# Designing a minibinder for an ADF-H domain-containing protein

The target is an ADF-H domain-containing protein from Pancrustacea.

Target sequence: MSHNVKVCDIGDDVKEALKKFRFRKSETNAALILKVDREKQLIRIEDLIEDVSLDDLRETHLPSHQPRFVVYCYRMEHADGRVSFPMCFIFITPRDSQMELQIMYAGTKLALQKEADLTRVYEVRELDELTEEWLQEKLSK

Starting binder: SEEEDEGLTEEEKAEAKKEGEILMRLMRRLYKHIMENLDKSGYSEEEIRAVKSYYNQMEYYYKQAYYKRLIRTFGKLFPYIFKFFRAFDAQ

Predicted structure:
């Protein structure tokens, strides 16, 4: 029996957004940002951003002191000129985040990862680690 | 209690109560999950006893309206809870 631990509820709106994002036509970078609503103990859609670099995402769209889930579609150019669009589930957990938020995100991660149906799952413990170089290294493994 | 609230403004007392209520609701859900999944926790027998003991302390403090103590006890539980979820990921 699968016993997916789910501290926060994942509503139909989030499930639909994940499905729509997964099956989007991939031409540019894109990010779906998901946030815990602490008081309601549920996952919310914070933003969907088209044509966004990982650096812009880090610098202008993500908080430094709170966790987030990000589904990132990365437009990757390979040395041979081929272009691919790996889709990554990224769990961002700054160490100075409120302890209860860290727990709520950690306790919802597996259920949300299953709902997103993604195999590239990565975590950073500080926002400044979220760089294109870091992602390229993760994808080369 | 009056003793737990010594030196706090009325605003600080209200904030502690709100935080304590949110935290206790969260911790009740967490405790249920942890106890149902102890075989996947990676906890030693000693760690299991510690988690149970801290949880019982939280329930006691909540009943007494000792919200500052409740919040502090949750802080002691944090590394165990975080370890629990990391063990899930490492499977």
């Amino acid at each position: 029996m699968s016993h997916n631990v789910k501290v926060c509820d994942i509503g139909d709106d989030v499930k639909e957004a994940l499905k729509k994002f997964r099956f989007r036509k991939s031409e540019t970078n894109a990010a779906l940002i998901l946030k815990v609503d602490r008081e309601k103990q549920l996952i919310r859609i914070e933003d969907l951003i088209e044509d966004v670099s990982l650096d812009d995402l880090r610098e202008t769209h993500l908080p430094s002191h709170q966790p987030r889930f990000v589904v990132y579609c990365y437009r990757m150019e390979h040395a041979d000129g081929r272009v691919s669009f790996p889709m990554c589930f990224i769990f961002i957990t700054p160490r100075d985040s409120q302890m209860e938020l860290q727990i709520m995100y950690a306790g919802t991660k597996l259920a949300l990862q299953k709902e997103a149906d993604l195999t590239r799952v990565y975590e950073v413990r500080e926002l400044d680690e979220l760089t294109e170089e870091w992602l390229q290294e993760k994808l080369s493994k | 209690s009056e003793e737990e609230d010594e030196g706090l403004t009325e605003e600080e007392k209200a904030e502690a109560k709100k935080e304590g209520e949110i935290l206790m609701r969260l911790m009740r859900r967490l405790y249920k999950h942890i106890m149902e999944n102890l075989d996947k926790s990676g906890y030693s027998e000693e760690e299991i006893r510690a988690v149970k003991s801290y949880y019982n302390q939280m329930e006691y403090y909540y009943k007494q309206a000792y919200y500052k103590r409740l919040i502090r006890t949750f802080g002691k539980l944090f590394p165990y809870i975080f370890k629990f979820f990391r063990a899930f990921d490492a499977q």

Every structure and binding outcome here is a computed prediction, with no experimental measurement behind it.

## 1. E19W and G75V

The starting binder is the first baseline. Its E19, in helix 1, forms a salt bridge with target R38 but lies near like-charged target E100; its G75, in helix 3, grazes target M99. Is the E19W/G75V candidate expected to keep, gain or lose binding?

Prediction: Likely to lose binding. No reliable pose emerges. Removing the salt bridge may hurt, but either replacement could be responsible.

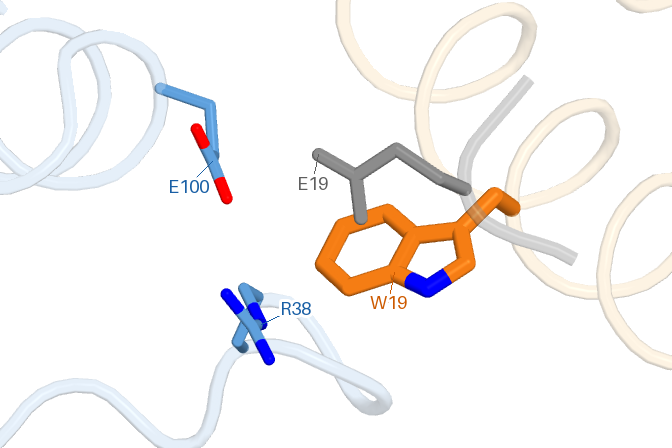
E19W near target R38 and E100, with the old side chain gray, the new one orange and target residues blue. In every panel, a dashed line is a polar contact in that particular model; the description keeps to bonds found in a majority of the models.

## 2. I22H and K40T

In binder helix 1, I22 rests against target R38 and K40 brushes target H3. Is binding gained or reduced with I22H and K40T?

Prediction: Neither; it is about unchanged, and the baseline stays. H22 still meets target R38 and adds a hydrogen bond to E100, while T40 makes no lasting contact. Binder R29 loses its salt bridge to target D9, perhaps offsetting the new bond.

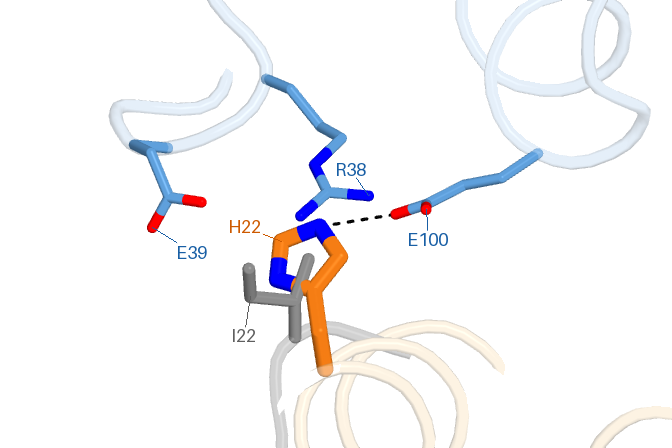
I22H beside target R38, E39 and E100.

## 3. R25Y and F84I

Binder R25 (helix 1) only just reaches target Q41, and binder F84 (helix 3) skims target V5. Is R25Y with F84I predicted to improve on the baseline?

Prediction: No, a large step backward. The candidate cannot be placed with confidence, and such light original contacts do not explain the drop.

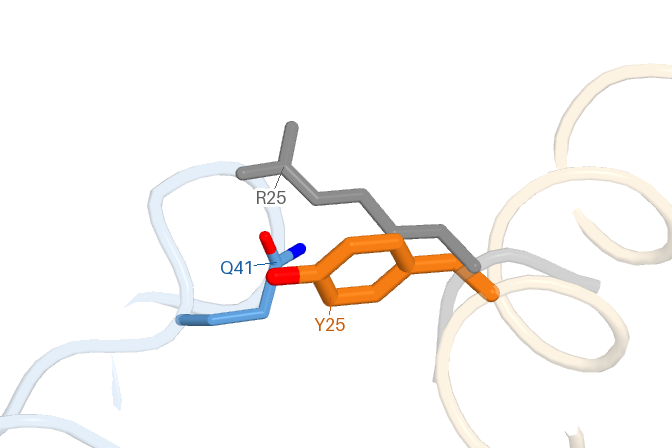
R25Y next to target Q41.

## 4. R29D and D89L

Binder R29 (helix 1) forms a salt bridge with target D9 and hydrogen-bonds to target Q41 and the K6 and V7 backbone. Binder D89 (helix 3) pairs with target K109. Should R29D with D89L keep, gain or lose binding?

Prediction: Likely to lose binding heavily, with no dependable pose. Both salt bridges become impossible and D29 would probably repel target D9, though each replacement's share is unknown.

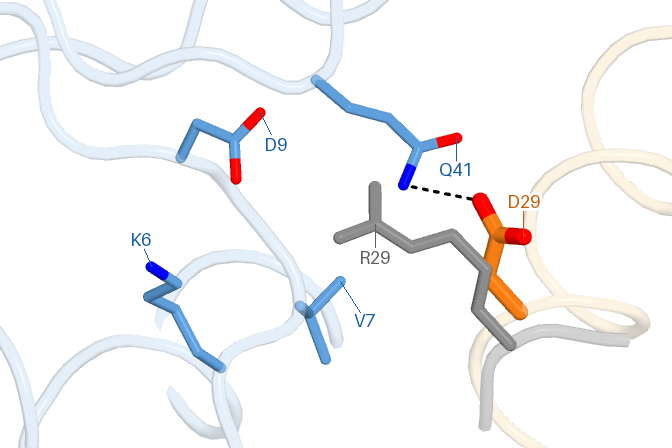
R29D with target K6, V7, D9 and Q41.

## 5. F85E

Binder F85, in helix 3, covers target V5, V7, A106 and G107. Is binding gained or reduced with F85E?

Prediction: Greatly reduced. No convincing pose is found, probably because glutamate removes the ring's packing and brings a charge into a nonpolar patch.

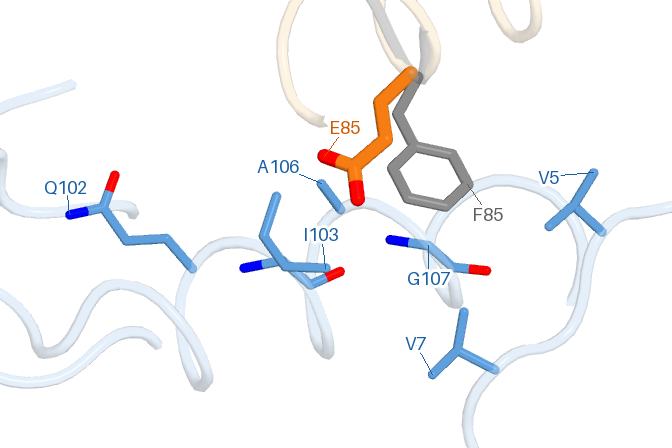
F85E laid onto the baseline pose, among target V5, V7, I103, A106 and G107.

## 6. R25Y and K40N

In binder helix 1, R25 and K40 lightly touch target Q41 and H3, respectively. Would R25Y with K40N improve on the baseline?

Prediction: No, roughly equal, so neither is kept. Y25 leans on target Q41, N40 has no stable partner, and binder R29 loses its bridge to target D9. Tyrosine seems tolerated, which casts suspicion on F84I in candidate 3.

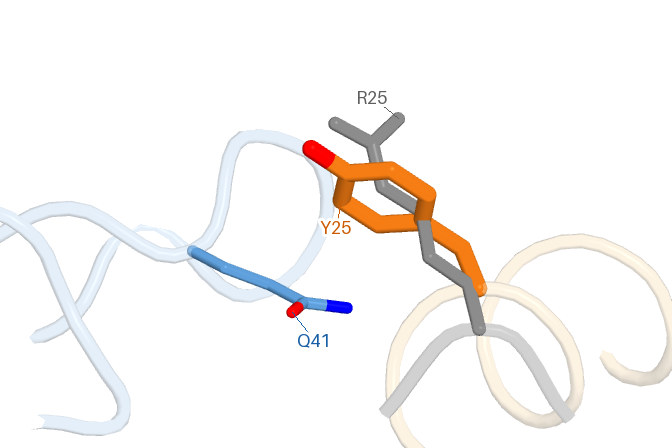
R25Y beside target Q41.

## 7. L26R

Binder L26, in helix 1, sits against target M104. Is L26R expected to keep, gain or lose binding?

Prediction: Likely to lose a great deal. The pose is uncertain, but a long, charged arginine plausibly fits poorly where leucine meets a hydrophobic methionine.

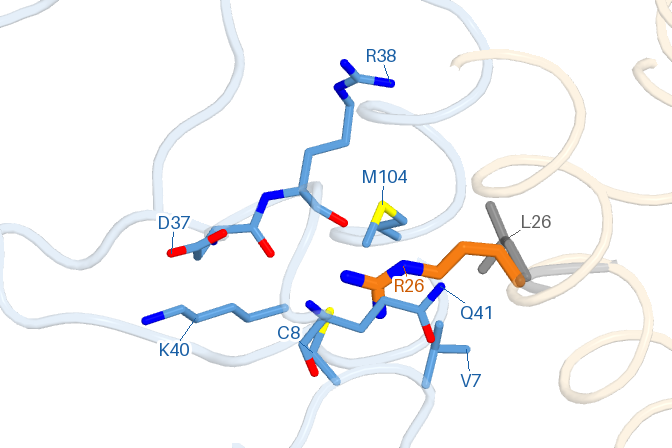
L26R laid onto the baseline pose, near target V7, R38, Q41 and M104.

## 8. I22V and L30Y

Along binder helix 1, I22 contacts target R38 and L30 contacts target I103. Is binding gained or reduced with I22V and L30Y?

Prediction: Sharply reduced, with no trustworthy pose. Tyrosine may crowd the nonpolar surface around target I103, although the shorter valine could also contribute.

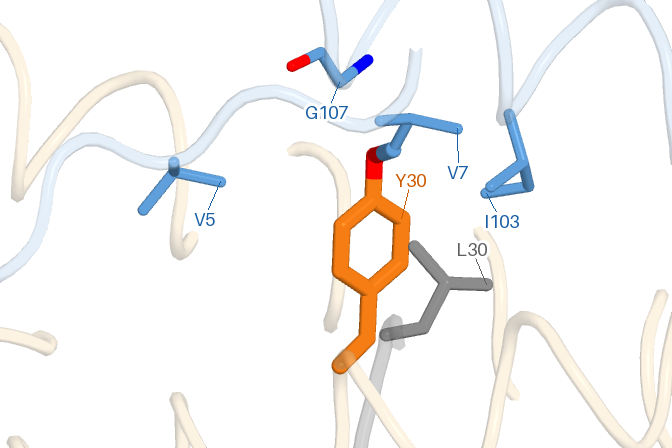
L30Y among target V5, V7, I103 and G107.

## 9. K18N and F88T

Binder K18 (helix 1) makes a salt bridge with target E39, and binder F88 (helix 3) lies on target V5 and L110. Is K18N with F88T predicted to be an improvement?

Prediction: No, roughly equal; the baseline stands. Both new residues merely graze the old partners. Binder F82 and F85 pick up target Q102 and I103, respectively, which may compensate, although binder L30 leaves I103.

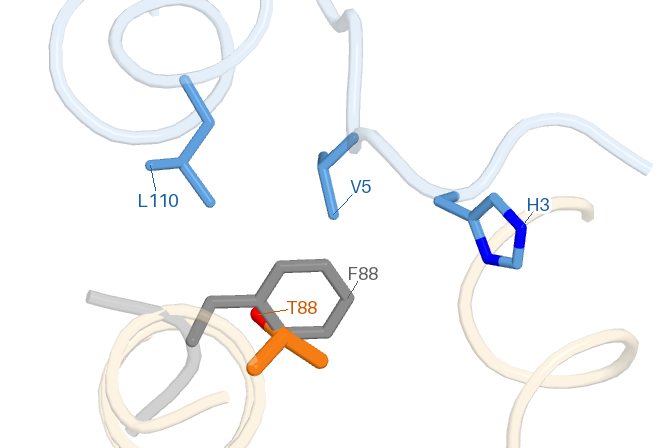
F88T near target H3, V5 and L110.

## 10. F74L

Binder F74, in helix 3, presses against target E100. Should F74L keep, gain or lose binding?

Prediction: Likely to gain substantially, making this the new baseline. L74 meets target M99 instead, and binder F82, F85 and L30 shift contacts as in candidate 9. Those shifts accompany no gain there, so the likelier cause is that leucine suits methionine better than a bulky ring suits glutamate.

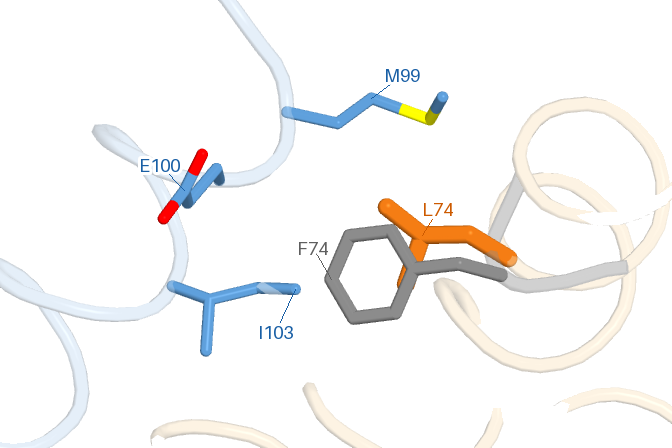
F74L with target M99, E100 and I103.

## 11. F84I

In this baseline, binder F84 in helix 3 rests on target V5. Is binding gained or reduced with F84I alone?

Prediction: Reduced. I84 holds no steady contact. Binder F82 loses target I103 and binder F85 loses target V7, though binder R86 gains a salt bridge to target E123. Isoleucine may lack the reach to steady this end of the helix.

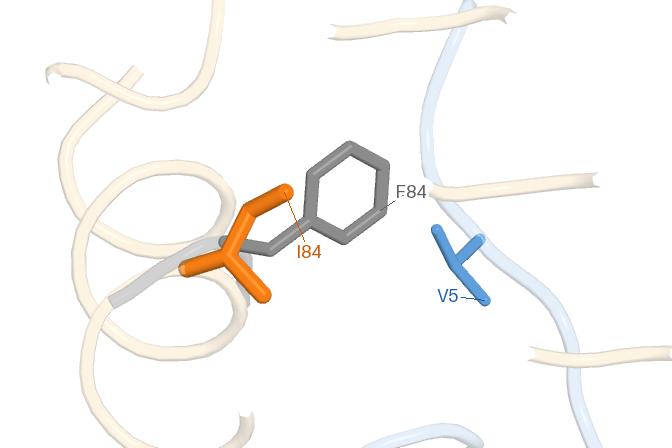
F84I beside target V5.

## 12. K40W and F88I

Binder K40 (helix 1) grazes target S2, while binder F88 (helix 3) contacts target V5. Would K40W with F88I improve on the baseline?

Prediction: No, a long step backward. W40 finds no stable partner, and I88 only skims target M1 and S2. Binder R29 loses its bridge to target D9 and binder L74 leaves target M99, suggesting that the pair disturbs the wider interface.

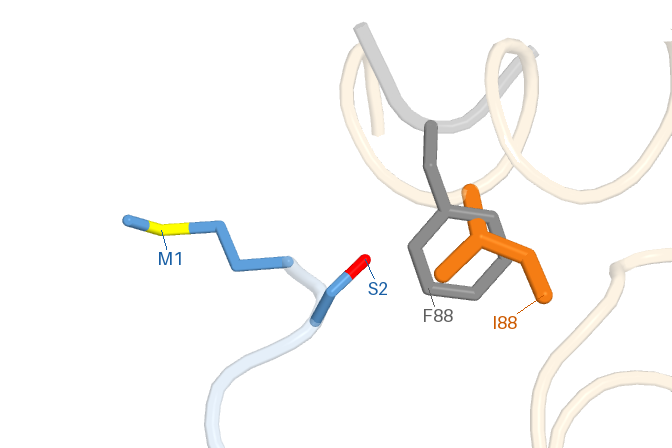
F88I near target M1 and S2, with the old binder laid onto the new pose.

## 13. E19D and H33I

In binder helix 1, E19 pairs with target R38 close to acidic target E100, and H33 touches target V5. Is E19D with H33I expected to keep, gain or lose binding?

Prediction: Likely to gain binding; both replacements join the baseline. D19 keeps the salt bridge without the close like charge, and I33 contacts target V5 and V7, although binder F82 loses its packing. Less repulsion, a better hydrophobic match or both could explain the gain.

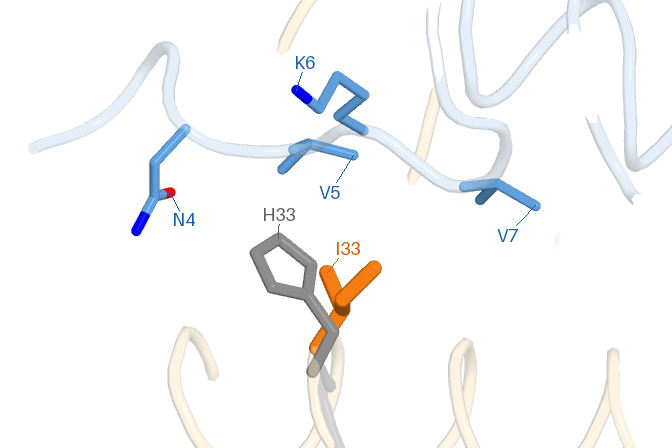
H33I alongside target N4, V5, K6 and V7.

## 14. I71W and F88M

In binder helix 3, I71 scarcely reaches target M99, and F88 lies against target S2 and V5. Is binding gained or reduced with I71W and F88M?

Prediction: Gained, and both are carried forward. W71 settles on target E100, M88 retains target V5, and binder F82 regains target Q102, I103 and A106. The broad tryptophan and flexible methionine may seat the helix better, but their effects cannot be separated.

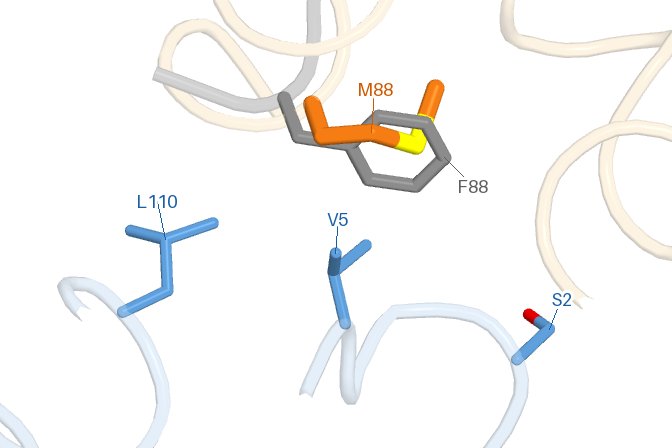
F88M with target S2, V5 and L110.

## 15. I22S and M88L

Binder I22 (helix 1) rests on target R38 and E39, its backbone hydrogen-bonded to target Q41. Binder M88 (helix 3) touches target V5. Is I22S with M88L predicted to beat the baseline?

Prediction: No, a step backward. S22 keeps only the backbone bond, binder R25 loses target Q41, and L88 still meets target V5. Serine's small size is a plausible cause, though it is not tested alone.

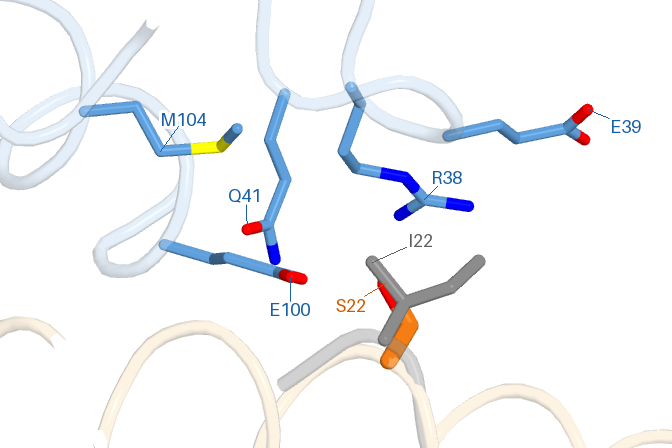
I22S near target R38, E39 and Q41.

## 16. L74E

Binder L74, in helix 3, now nestles against target M99 and I103. Should L74E keep, gain or lose binding?

Prediction: Likely to lose binding. E74 gives up that packing and sits near target E100, while binder I22 and R25 lose their hydrogen bonds to target Q41. Trading hydrophobic contact for charge repulsion probably accounts for the decline.

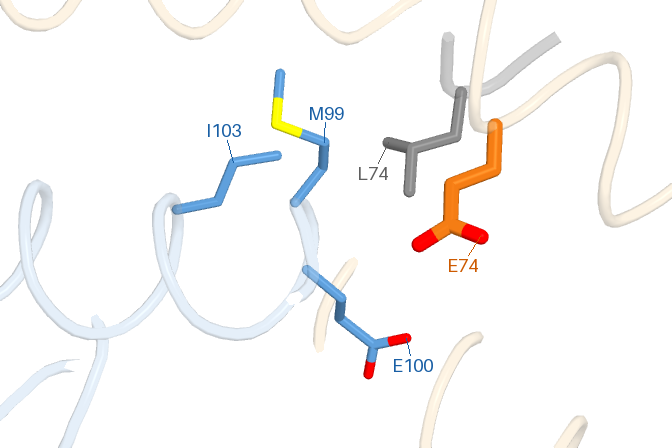
L74E beside target M99, E100 and I103.

## 17. F78P

Binder F78, in helix 3, spans target M99, Q102 and I103. Is binding gained or reduced with F78P?

Prediction: Neither; it is about the same, and F78 stays. P78 touches only target M99, which binder F82 picks up and binder L74 loses. Proline usually strains a helix, and the contacts do not fully explain this tolerance.

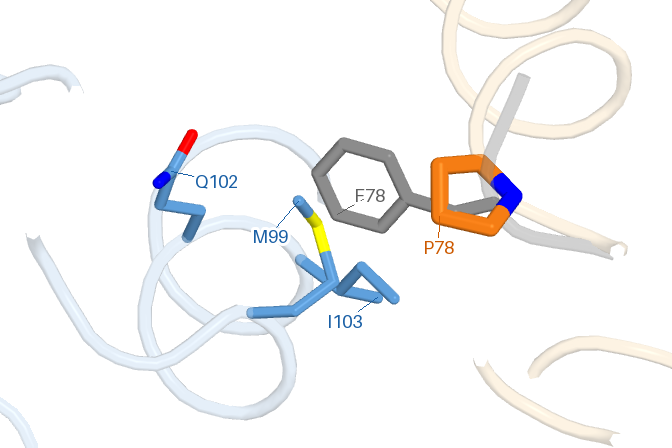
F78P with target M99, Q102 and I103.

## 18. E15K and D89E

Binder E15 (helix 1) has no persistent target contact. Binder D89 (helix 3) forms a salt bridge with target K109 and touches L110. Would E15K with D89E improve on the baseline?

Prediction: No, roughly equal, so neither is adopted. K15 remains unengaged and E89 keeps both contacts, probably because the two acids do the same job.

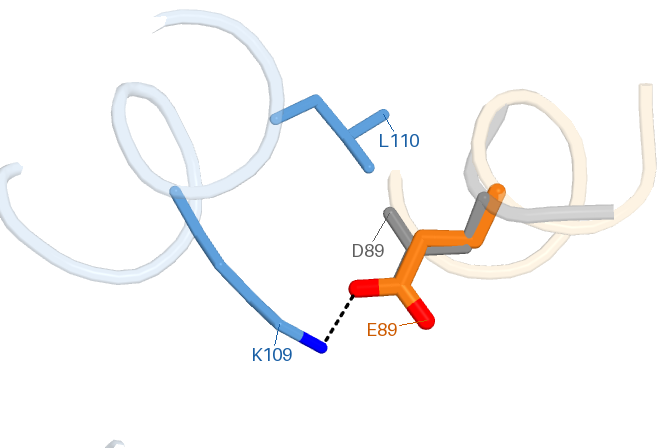
D89E next to target K109 and L110.

## What this target wants from a binder

The best design is candidate 14, which carries E19D, H33I, I71W, F74L and F88M and is predicted to bind far better than the start.

Final binder: SEEEDEGLTEEEKAEAKKDGEILMRLMRRLYKIIMENLDKSGYSEEEIRAVKSYYNQMEYYYKQAYYKRLWRTLGKLFPYIFKFFRAMDAQ

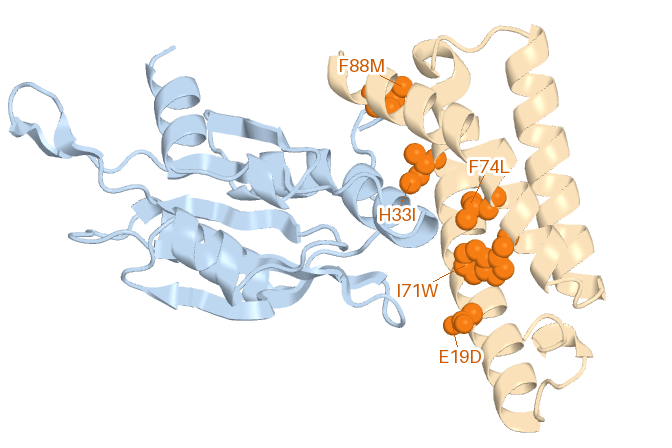
The final complex, with the target pale blue, the binder pale orange and side chains that differ from the start as orange spheres.

The predictions favor a hydrophobic face over target V5, V7, M99, I103, M104 and A106. Single replacements support binder L26, L74, F84 and F85 most directly, with leucine preferred to phenylalanine at 74 and phenylalanine to isoleucine at 84. Binder D19 with I33, and W71 with M88, are favored as pairs.

Around that face, the favored design matches charges: binder D19 with target R38, binder R29 with target D9, and an acid at binder 89 with target K109. Binder position 22 appears to need enough bulk to lie against target R38, whereas 15, 18, 25 and 78 tolerate the replacements seen in evenly ranked candidates.

Above all, the predictions disfavor charge on the binder's hydrophobic face, as in L26R, L74E and F85E. They also warn against R29D with D89L, I22V with L30Y, and K40W with F88I, although no member of those pairs can be blamed alone.